# Substitutions in a nanobody against a lactococcin 972 family bacteriocin

Target, a lactococcin 972 family bacteriocin from *Lactococcus*: MKTKTLLLTLSAATLLATGGLAAKAAEPSEGTWNYGYNFSSAYSNYHHGSKTHSATVKNNNTGRDDSDTQDAGVWAKALVGRNITEKCSFYYNYW

Starting nanobody, numbered sequentially along the chain: EVQLVESGGGVVQPGGSLRLSCAASGFTVRDHNMYWYRQAAGIERELIARIRLGYLTYYVDSVKGRFTISRDNSENTMYLQMNSLRAEDTGLYYCAKDKLTEVNSKEFIWGQGTLVTVSS

This is the structural model for those sequences.
């Protein structure tokens, strides 16, 4: 029941939504994902060596978002401005 | 509710011009990446133009120099100016926005599409 279908769902979408687990599970099952905050911005950077992929960041307070989609082997990099008190959501995907 | 409504499609001769509009509601266009996709018969939708936060733009090679993506924040509308149109530009044109309120990153919020026919 929870084998391949759940893993596919988690790797394709749910790993991003499992509540901040991306910070503690900083390694998606494939590729390299770096995300976080700078002083006045938030970033999501993602690299996948063999698949098309994207990185996305959303400022939850302002609603602004940014996304970058790249071919295999190219870093996808997304960046959005934020005040130090504002929180962001971070995403990656590949396909 | 977030909605995108395309307009401005029609029949045009080769070499002609059209301006497509993508009217947005439920969000502010300048706060998001926005996209134009094109779908010819029998082919999957292809990205043709993208505008990121601010002014950073991307165009697929086949339209570069002929198409210009822009937005008017006062009308909350994105545009695609299409010049020097060719028969191969015929297709349904969709505007799109990233769908980020759900758990996934392959999804867009799409408009209904506007048909562009370049008749020879």
């Amino acid at each position: 029941m929870k084998t391949k279908t759940l893993l596919l769902t988690l790797s394709a979408a749910t790993l991003l939504a499992t509540g901040g687990l991306a910070a503690k599970a900083a390694e998606p099952s494939e590729g390299t994902w770096n995300y976080g905050y700078n002083f006045s911005s938030a970033y999501s950077n993602y690299h996948h060596g063999s698949k098309t992929h994207s990185a996305t960041v959303k400022n939850n307070n302002t609603g602004r978002d940014d996304s970058d989609t790249q071919d295999a082997g190219v870093w996808a990099k997304a960046l959005v401005g934020r005040n130090i008190t504002e929180k962001c959501s971070f995403y990656y995907n590949y396909w | 509710e977030v909605q995108l409504v395309e307009s401005g499609g029609g029949v045009v001769q080769p070499g002609g011009s059209l301006r497509l509009s993508c009217a947005a509601s439920g969000f502010t266009v300048r706060d998001h990446n926005m996209y134009w996709y094109r779908q010819a018969a029998g082919i999957e939708r292809e990205l043709i133009a993208r505008i990121r936060l601010g002014y950073l733009t991307y165009y697929v090679d086949s339209v570069k120099g002929r198409f210009t993506i822009s937005r008017d924040n006062s009308e909350n509308t994105m545009y695609l100016q299409m010049n020097s149109l060719r028969a191969e530009d015929t297709g349904l044109y969709y505007c799109a926005k990233d769908k980020l309120t759900e758990v996934n990153s392959k999804e867009f919020i799409w408009g209904q599409g506007t048909l562009v026919t370049v008749s020879s």

All structures and outcomes described here are computed predictions, unverified by measurement.

## Asp31Glu

The binder's Asp31, in CDR1, formed a salt bridge with target Arg64 and a backbone hydrogen bond with target Asp65. Introduced into the starting design, the first incumbent, Asp31Glu produced a large predicted loss in binding. No reliable pose emerged. Since the charge was unchanged, the longer side chain may have misplaced its carboxylate.

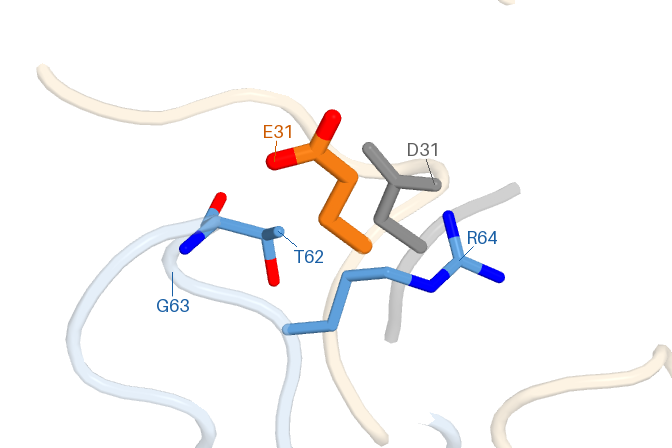
Asp31Glu, with the old side chain gray, the new one orange, and target Thr62, Gly63 and Arg64 blue. These views use one predicted model apiece and draw its polar contacts as dashes; the discussion ignores those that don't recur across predictions.

## Leu100Asn and Lys106Asn

In CDR3, Leu100 rested against target Thr56, Lys58 and Asp65, and Lys106 against target Asn93 and Trp95. Versus the incumbent, the double asparagine variant was predicted to be much the weaker binder. It could not be placed with confidence. Short amides probably replaced these longer hydrocarbon segments poorly, although neither substitution was tested alone.

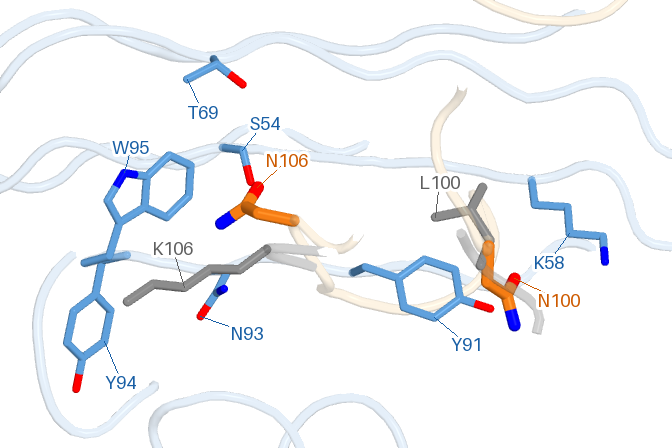
Leu100Asn and Lys106Asn overlaid on the incumbent's pose, near target Lys58, Tyr91, Asn93 and Trp95.

## His32Asn and Thr101Trp

His32 in CDR1 touched and hydrogen-bonded to target Asp65, whereas Thr101 in CDR3 had no steady partner. Calculations indicated that the pair of substitutions strongly disfavored complex formation. No dependable pose remained; losing the imidazole, adding a bulky indole, or both could have been responsible.

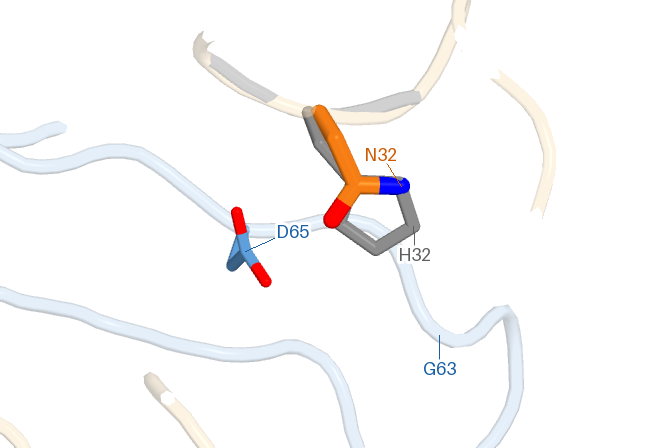
His32Asn overlaid on the incumbent's pose, near target Gly63 and Asp65.

## Arg30Ser and Lys106Arg

Arg30 in CDR1 lay near the like-charged target Arg64, while binder Lys106 contacted target Asn93 and Trp95. Together, the substitutions produced a predicted gain in binding, and the variant became the incumbent. The pose shifted, with Ser30 just grazing target Arg64 and Arg106 keeping the lysine's partners. Relieved repulsion or the broader guanidinium group may have helped.

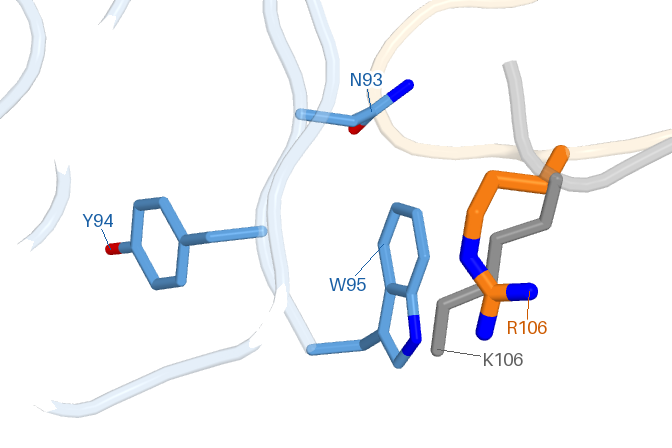
Lys106Arg beside target Asn93, Tyr94 and Trp95.

## Asp31Tyr and Val103Ala

Asp31 still paired with target Arg64, and Val103 in CDR3 made no steady contact. Versus the incumbent, this variant was expected to be the weaker binder. Tyr31 kept the packing and backbone bond but lacked the salt bridge, and in a shifted pose binder Leu53 lost contact with target Asp65. The ring's bulk may have displaced the binder, though Ala103 could have contributed.

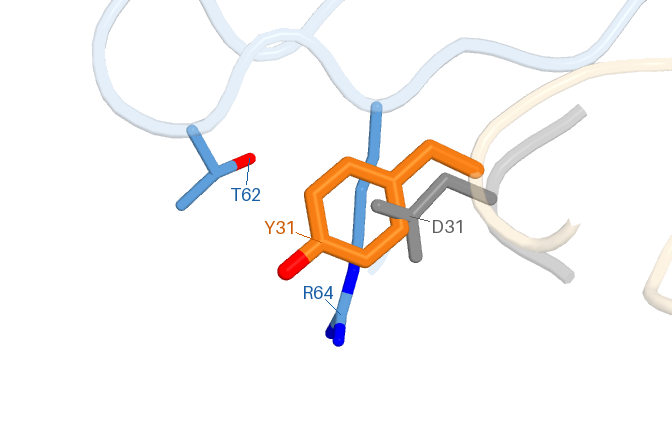
Asp31Tyr beside target Thr62 and Arg64.

## Thr101Tyr

Binder Thr101 had no consistent contact with the target. Calculations indicated that tyrosine here strongly disfavored complex formation. No reliable pose was available to explain why. Together with the earlier tryptophan variant, the result suggested that large rings here crowded the interface or distorted CDR3.

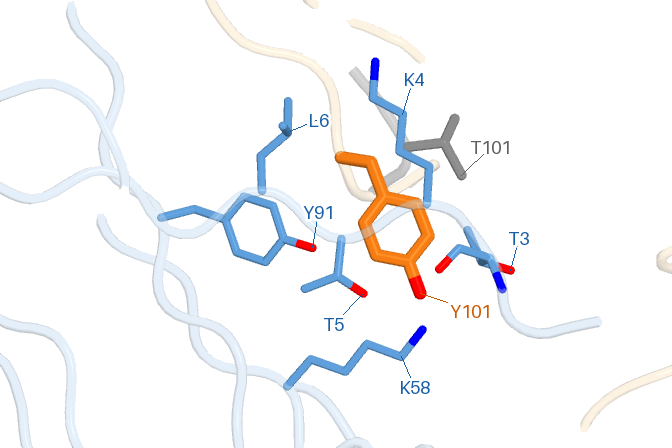
Thr101Tyr overlaid on the incumbent's pose, near target Thr3 to Leu6, Lys58 and Tyr91.

## Leu53Asp and Arg106Met

Leu53 in CDR2 lay against target Asp65 and Asp66, and Arg106 against target Asn93 and Trp95. Introduced into the incumbent, the substitutions produced a large computed loss in binding. The binder found no convincing placement. A carboxylate beside two target aspartates was probably repelled, but the methionine's share remained unknown.

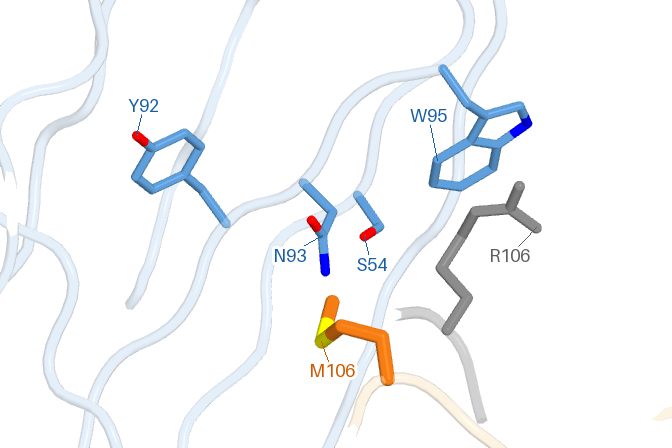
Arg106Met overlaid on the incumbent's pose, near target Asn93 and Trp95.

## Asn33Thr

Asn33 in CDR1 hydrogen-bonded to the backbone of target Ser67. The Asn33Thr variant was predicted to be a much stronger binder than the incumbent, and replaced it. Thr33 kept that bond, nestled against Ser67, and added a hydrogen bond from its own backbone to target Asp65. Compact, β-branched threonine favors extended conformations, which probably suited this target strand.

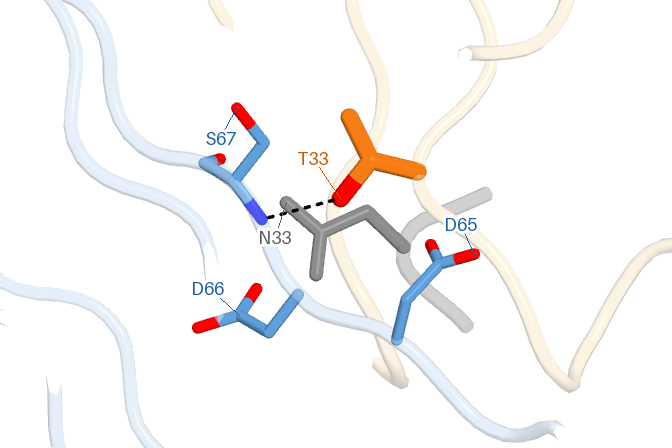
Asn33Thr beside target Asp65, Asp66 and Ser67.

## Asp31Ile

In the new incumbent, Asp31 retained its salt bridge to target Arg64. Calculations indicated that isoleucine was roughly neutral toward complex formation, so aspartate stayed. Ile31 touched target Gly63 and Arg64 and preserved the backbone bond to target Asp65. The salt bridge therefore appeared dispensable.

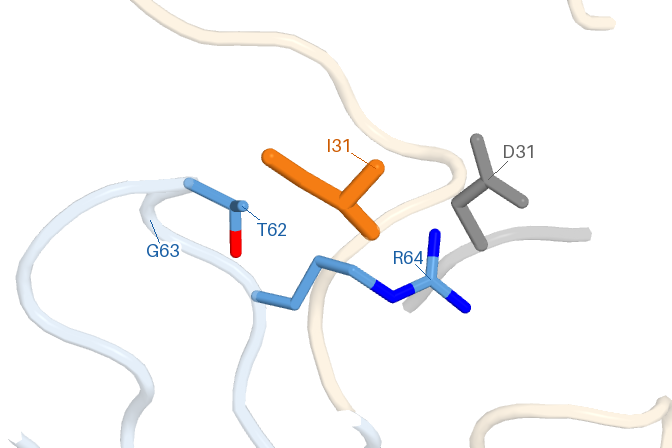
Asp31Ile beside target Thr62, Gly63 and Arg64.

## Asp31Ser

Serine likewise removed the binder's charge opposite target Arg64, but with a smaller side chain. Introduced into the incumbent, it produced essentially no net change in predicted binding and was not kept. Ser31 still touched Arg64 and bonded to the backbone of target Asp65, suggesting that fit mattered more here than charge.

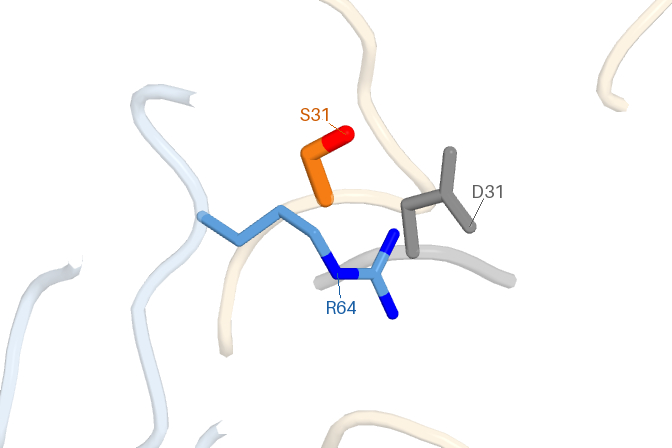
Asp31Ser beside target Arg64.

## Asn104Gly

Asn104 in CDR3 leaned on target Tyr92. Versus the incumbent, the glycine variant was modelled as an about equally good binder, and asparagine remained. Gly104 formed a backbone hydrogen bond with Tyr92, while binder Val103 gained contact with target Tyr91. These additions may have offset the missing side chain.

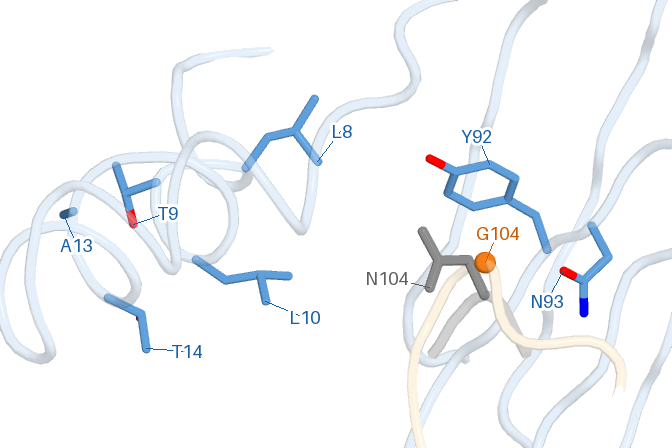
Asn104Gly near target residues including Tyr92 and Asn93.

## Arg50Gln and Arg52Asp

In CDR2, Arg50 formed a salt bridge with target Asp68, and Arg52 with target Asp66 and Asp68. Calculations indicated that replacing both was approximately neutral toward complex formation, and the incumbent stood.

In a shifted pose, Asp52 lay near the like-charged target Asp66, and Leu100 lost its hydrogen bond to target Tyr91. However, Gln50 hydrogen-bonded to target Ser67 and Thr69, the Leu53 backbone to target Asp66, and binder Tyr58 to target Asp71. This rearranged network plausibly compensated for the lost salt bridges.

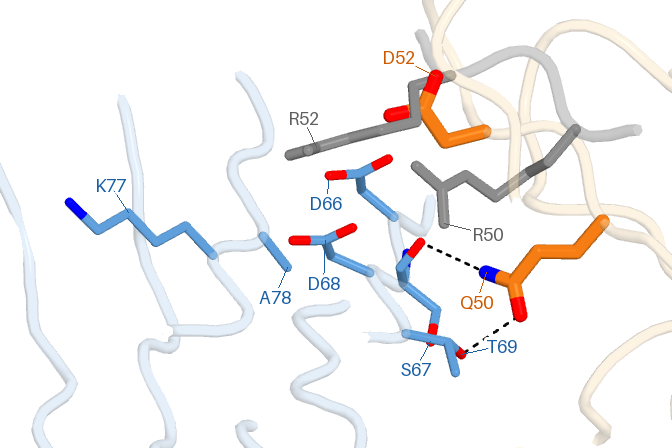
Arg50Gln and Arg52Asp beside target Asp66 to Thr69, Lys77 and Ala78.

## Leu53Trp and Arg106Asn

Leu53 spanned target Arg64, Asp65 and Asp66, while Arg106 lay along target Asn93 and Trp95. Introduced into the incumbent, these substitutions produced a predicted loss in binding. The pose shifted: Trp53 kept only Asp66 of its former partners and bonded to the backbone of target Leu79, while Asn106 merely brushed target Thr5 and Asn93. Poorer packing at either site could explain the loss.

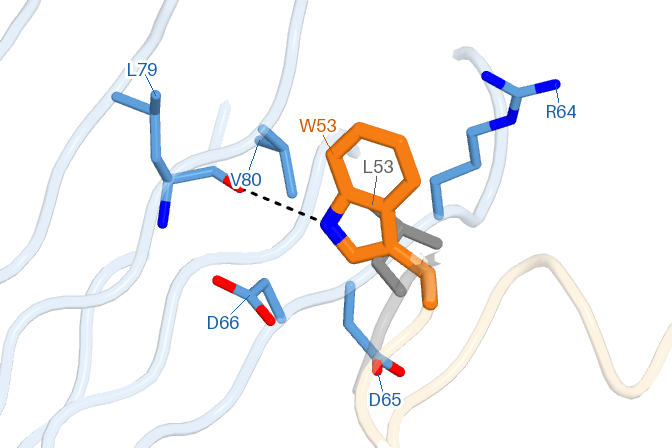
Leu53Trp beside target Arg64 to Asp66, Leu79 and Val80.

## Val103Pro

Binder Val103 now touched target Tyr92 and shared a backbone hydrogen bond with it. The proline variant was expected to bind about as well as the incumbent and was not adopted. Pro103 lost both interactions and only skimmed target Tyr91. The contacts did not explain why this cost so little.

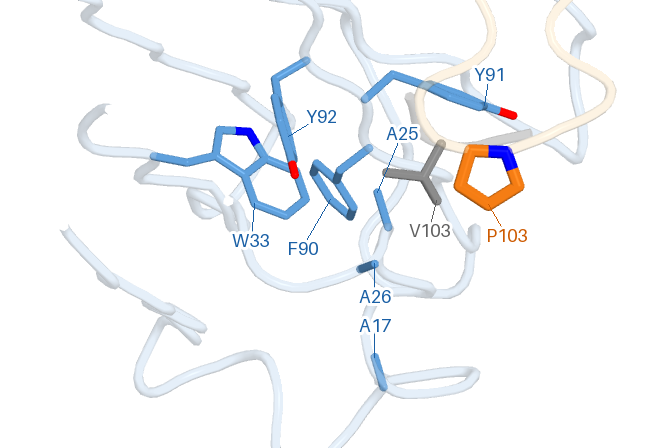
Val103Pro near target residues including Trp33, Tyr91 and Tyr92.

## Tyr55Gly and Asn104Arg

Tyr55 in CDR2 had no steady partner, and Asn104 touched only target Tyr92. Calculations indicated that the substitutions favored complex formation, and both entered the incumbent. Gly55 remained unengaged, but Arg104 extended along target Tyr92, Asn93 and Tyr94, hydrogen-bonding to Asn93 and the Tyr94 backbone. Arginine's reach and multiple donors offered a plausible explanation, although an effect of Gly55 could not be excluded.

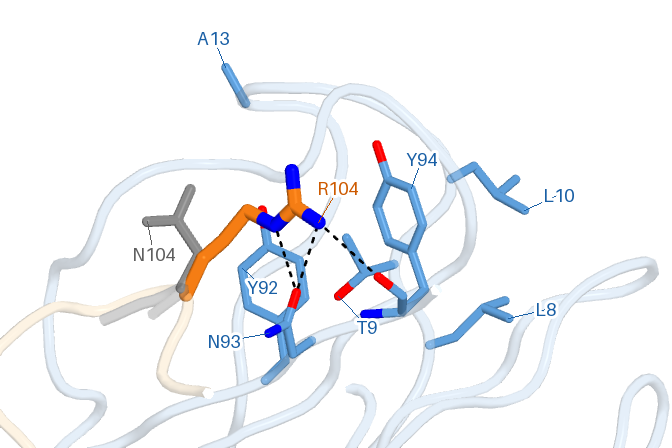
Asn104Arg near target residues including Tyr92, Asn93 and Tyr94.

## Arg52Met and Val103Tyr

Arg52 bridged target Asp66 and Asp68, while Val103 contacted target Trp33 and Tyr92 and bonded to the latter's backbone. Introduced into the incumbent, the pair produced a computed loss in binding. Met52 only touched target Asp68, Tyr103 made no steady contact, and Arg104 lost its packing with target Tyr92 and its bond to target Asn93. New hydrogen bonds from binder Thr33, Arg50 and Leu53 apparently fell short of compensating. Both positions had tolerated other changes, and this trial could not separate their effects.

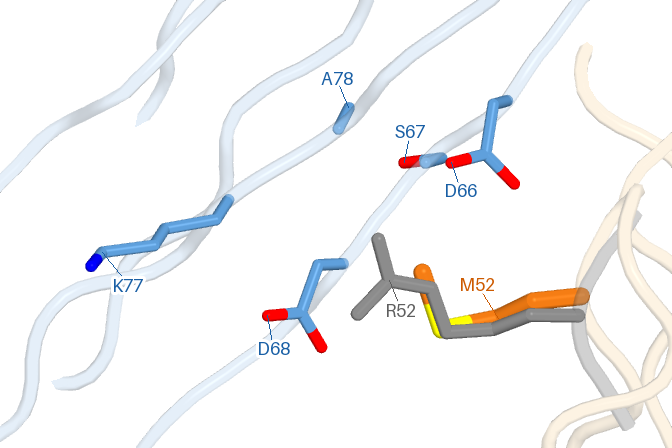
Arg52Met beside target Asp66 to Asp68, Lys77 and Ala78.

## Thr33Arg and Leu53Ile

Thr33 hydrogen-bonded to target Asp65 and Ser67, and Leu53 covered target Arg64 to Asp66 and Val80. Versus the incumbent, this variant was predicted to be much the weaker binder. No trustworthy pose resulted. Arginine may have been too large despite the nearby acidic groups, or isoleucine's branching may have spoiled the fit.

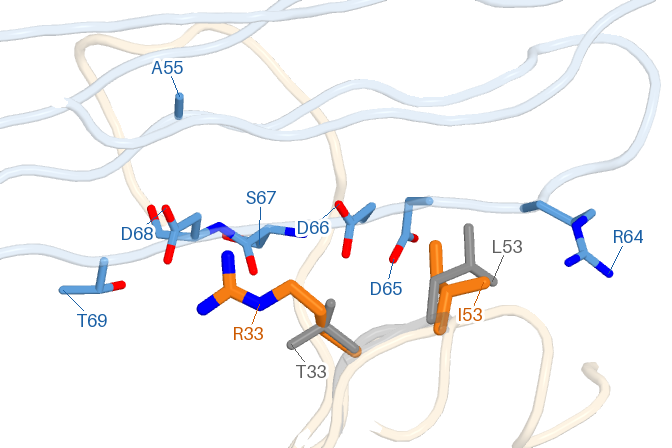
Thr33Arg and Leu53Ile overlaid on the incumbent's pose, near target Arg64 to Thr69.

## The resulting design and the target's preferences

The best design carried Arg30Ser, Asn33Thr, Tyr55Gly, Asn104Arg and Lys106Arg, and its predicted binding far exceeded that of the starting nanobody.

Final sequence: EVQLVESGGGVVQPGGSLRLSCAASGFTVSDHTMYWYRQAAGIERELIARIRLGGLTYYVDSVKGRFTISRDNSENTMYLQMNSLRAEDTGLYYCAKDKLTEVRSREFIWGQGTLVTVSS

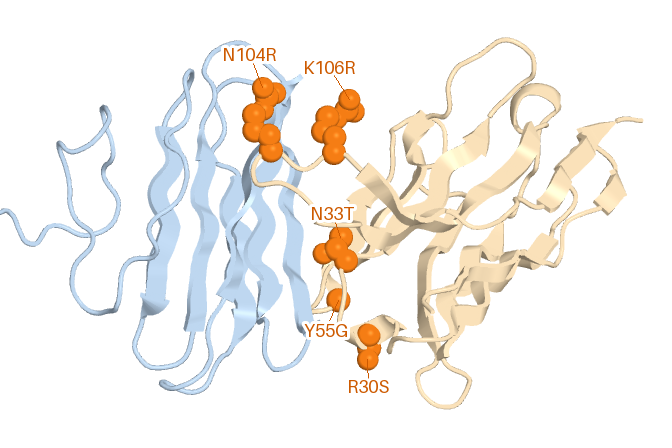
The final complex, with the target pale blue, the binder pale orange, and side chains that differ from the start as orange spheres.

The predictions favored a binder engaging two stretches of target strand. Along target Arg64 to Asp68, they favored compact threonine at binder position 33, the only gain traced to a single substitution, supported by His32 and the aliphatic Leu53. Position 31 supplied a backbone bond and accepted aspartate, isoleucine or serine, while an uncharged residue seemed preferable at 30. Arg52 complemented the target's aspartates, although another hydrogen-bond network served about equally well.

Along target Tyr91 to Trp95, the predictions favored hydrophobic leucine at binder position 100, backbone pairing through Val103 and Ser105, and long arginines at 104 and 106. They disfavored glutamate at 31 and a large aromatic ring at 101. On the less certain evidence of paired substitutions, they also argued against tyrosine at 31 or 103, arginine at 33, acidic or bulky residues at 53, and short amides at 100 and 106.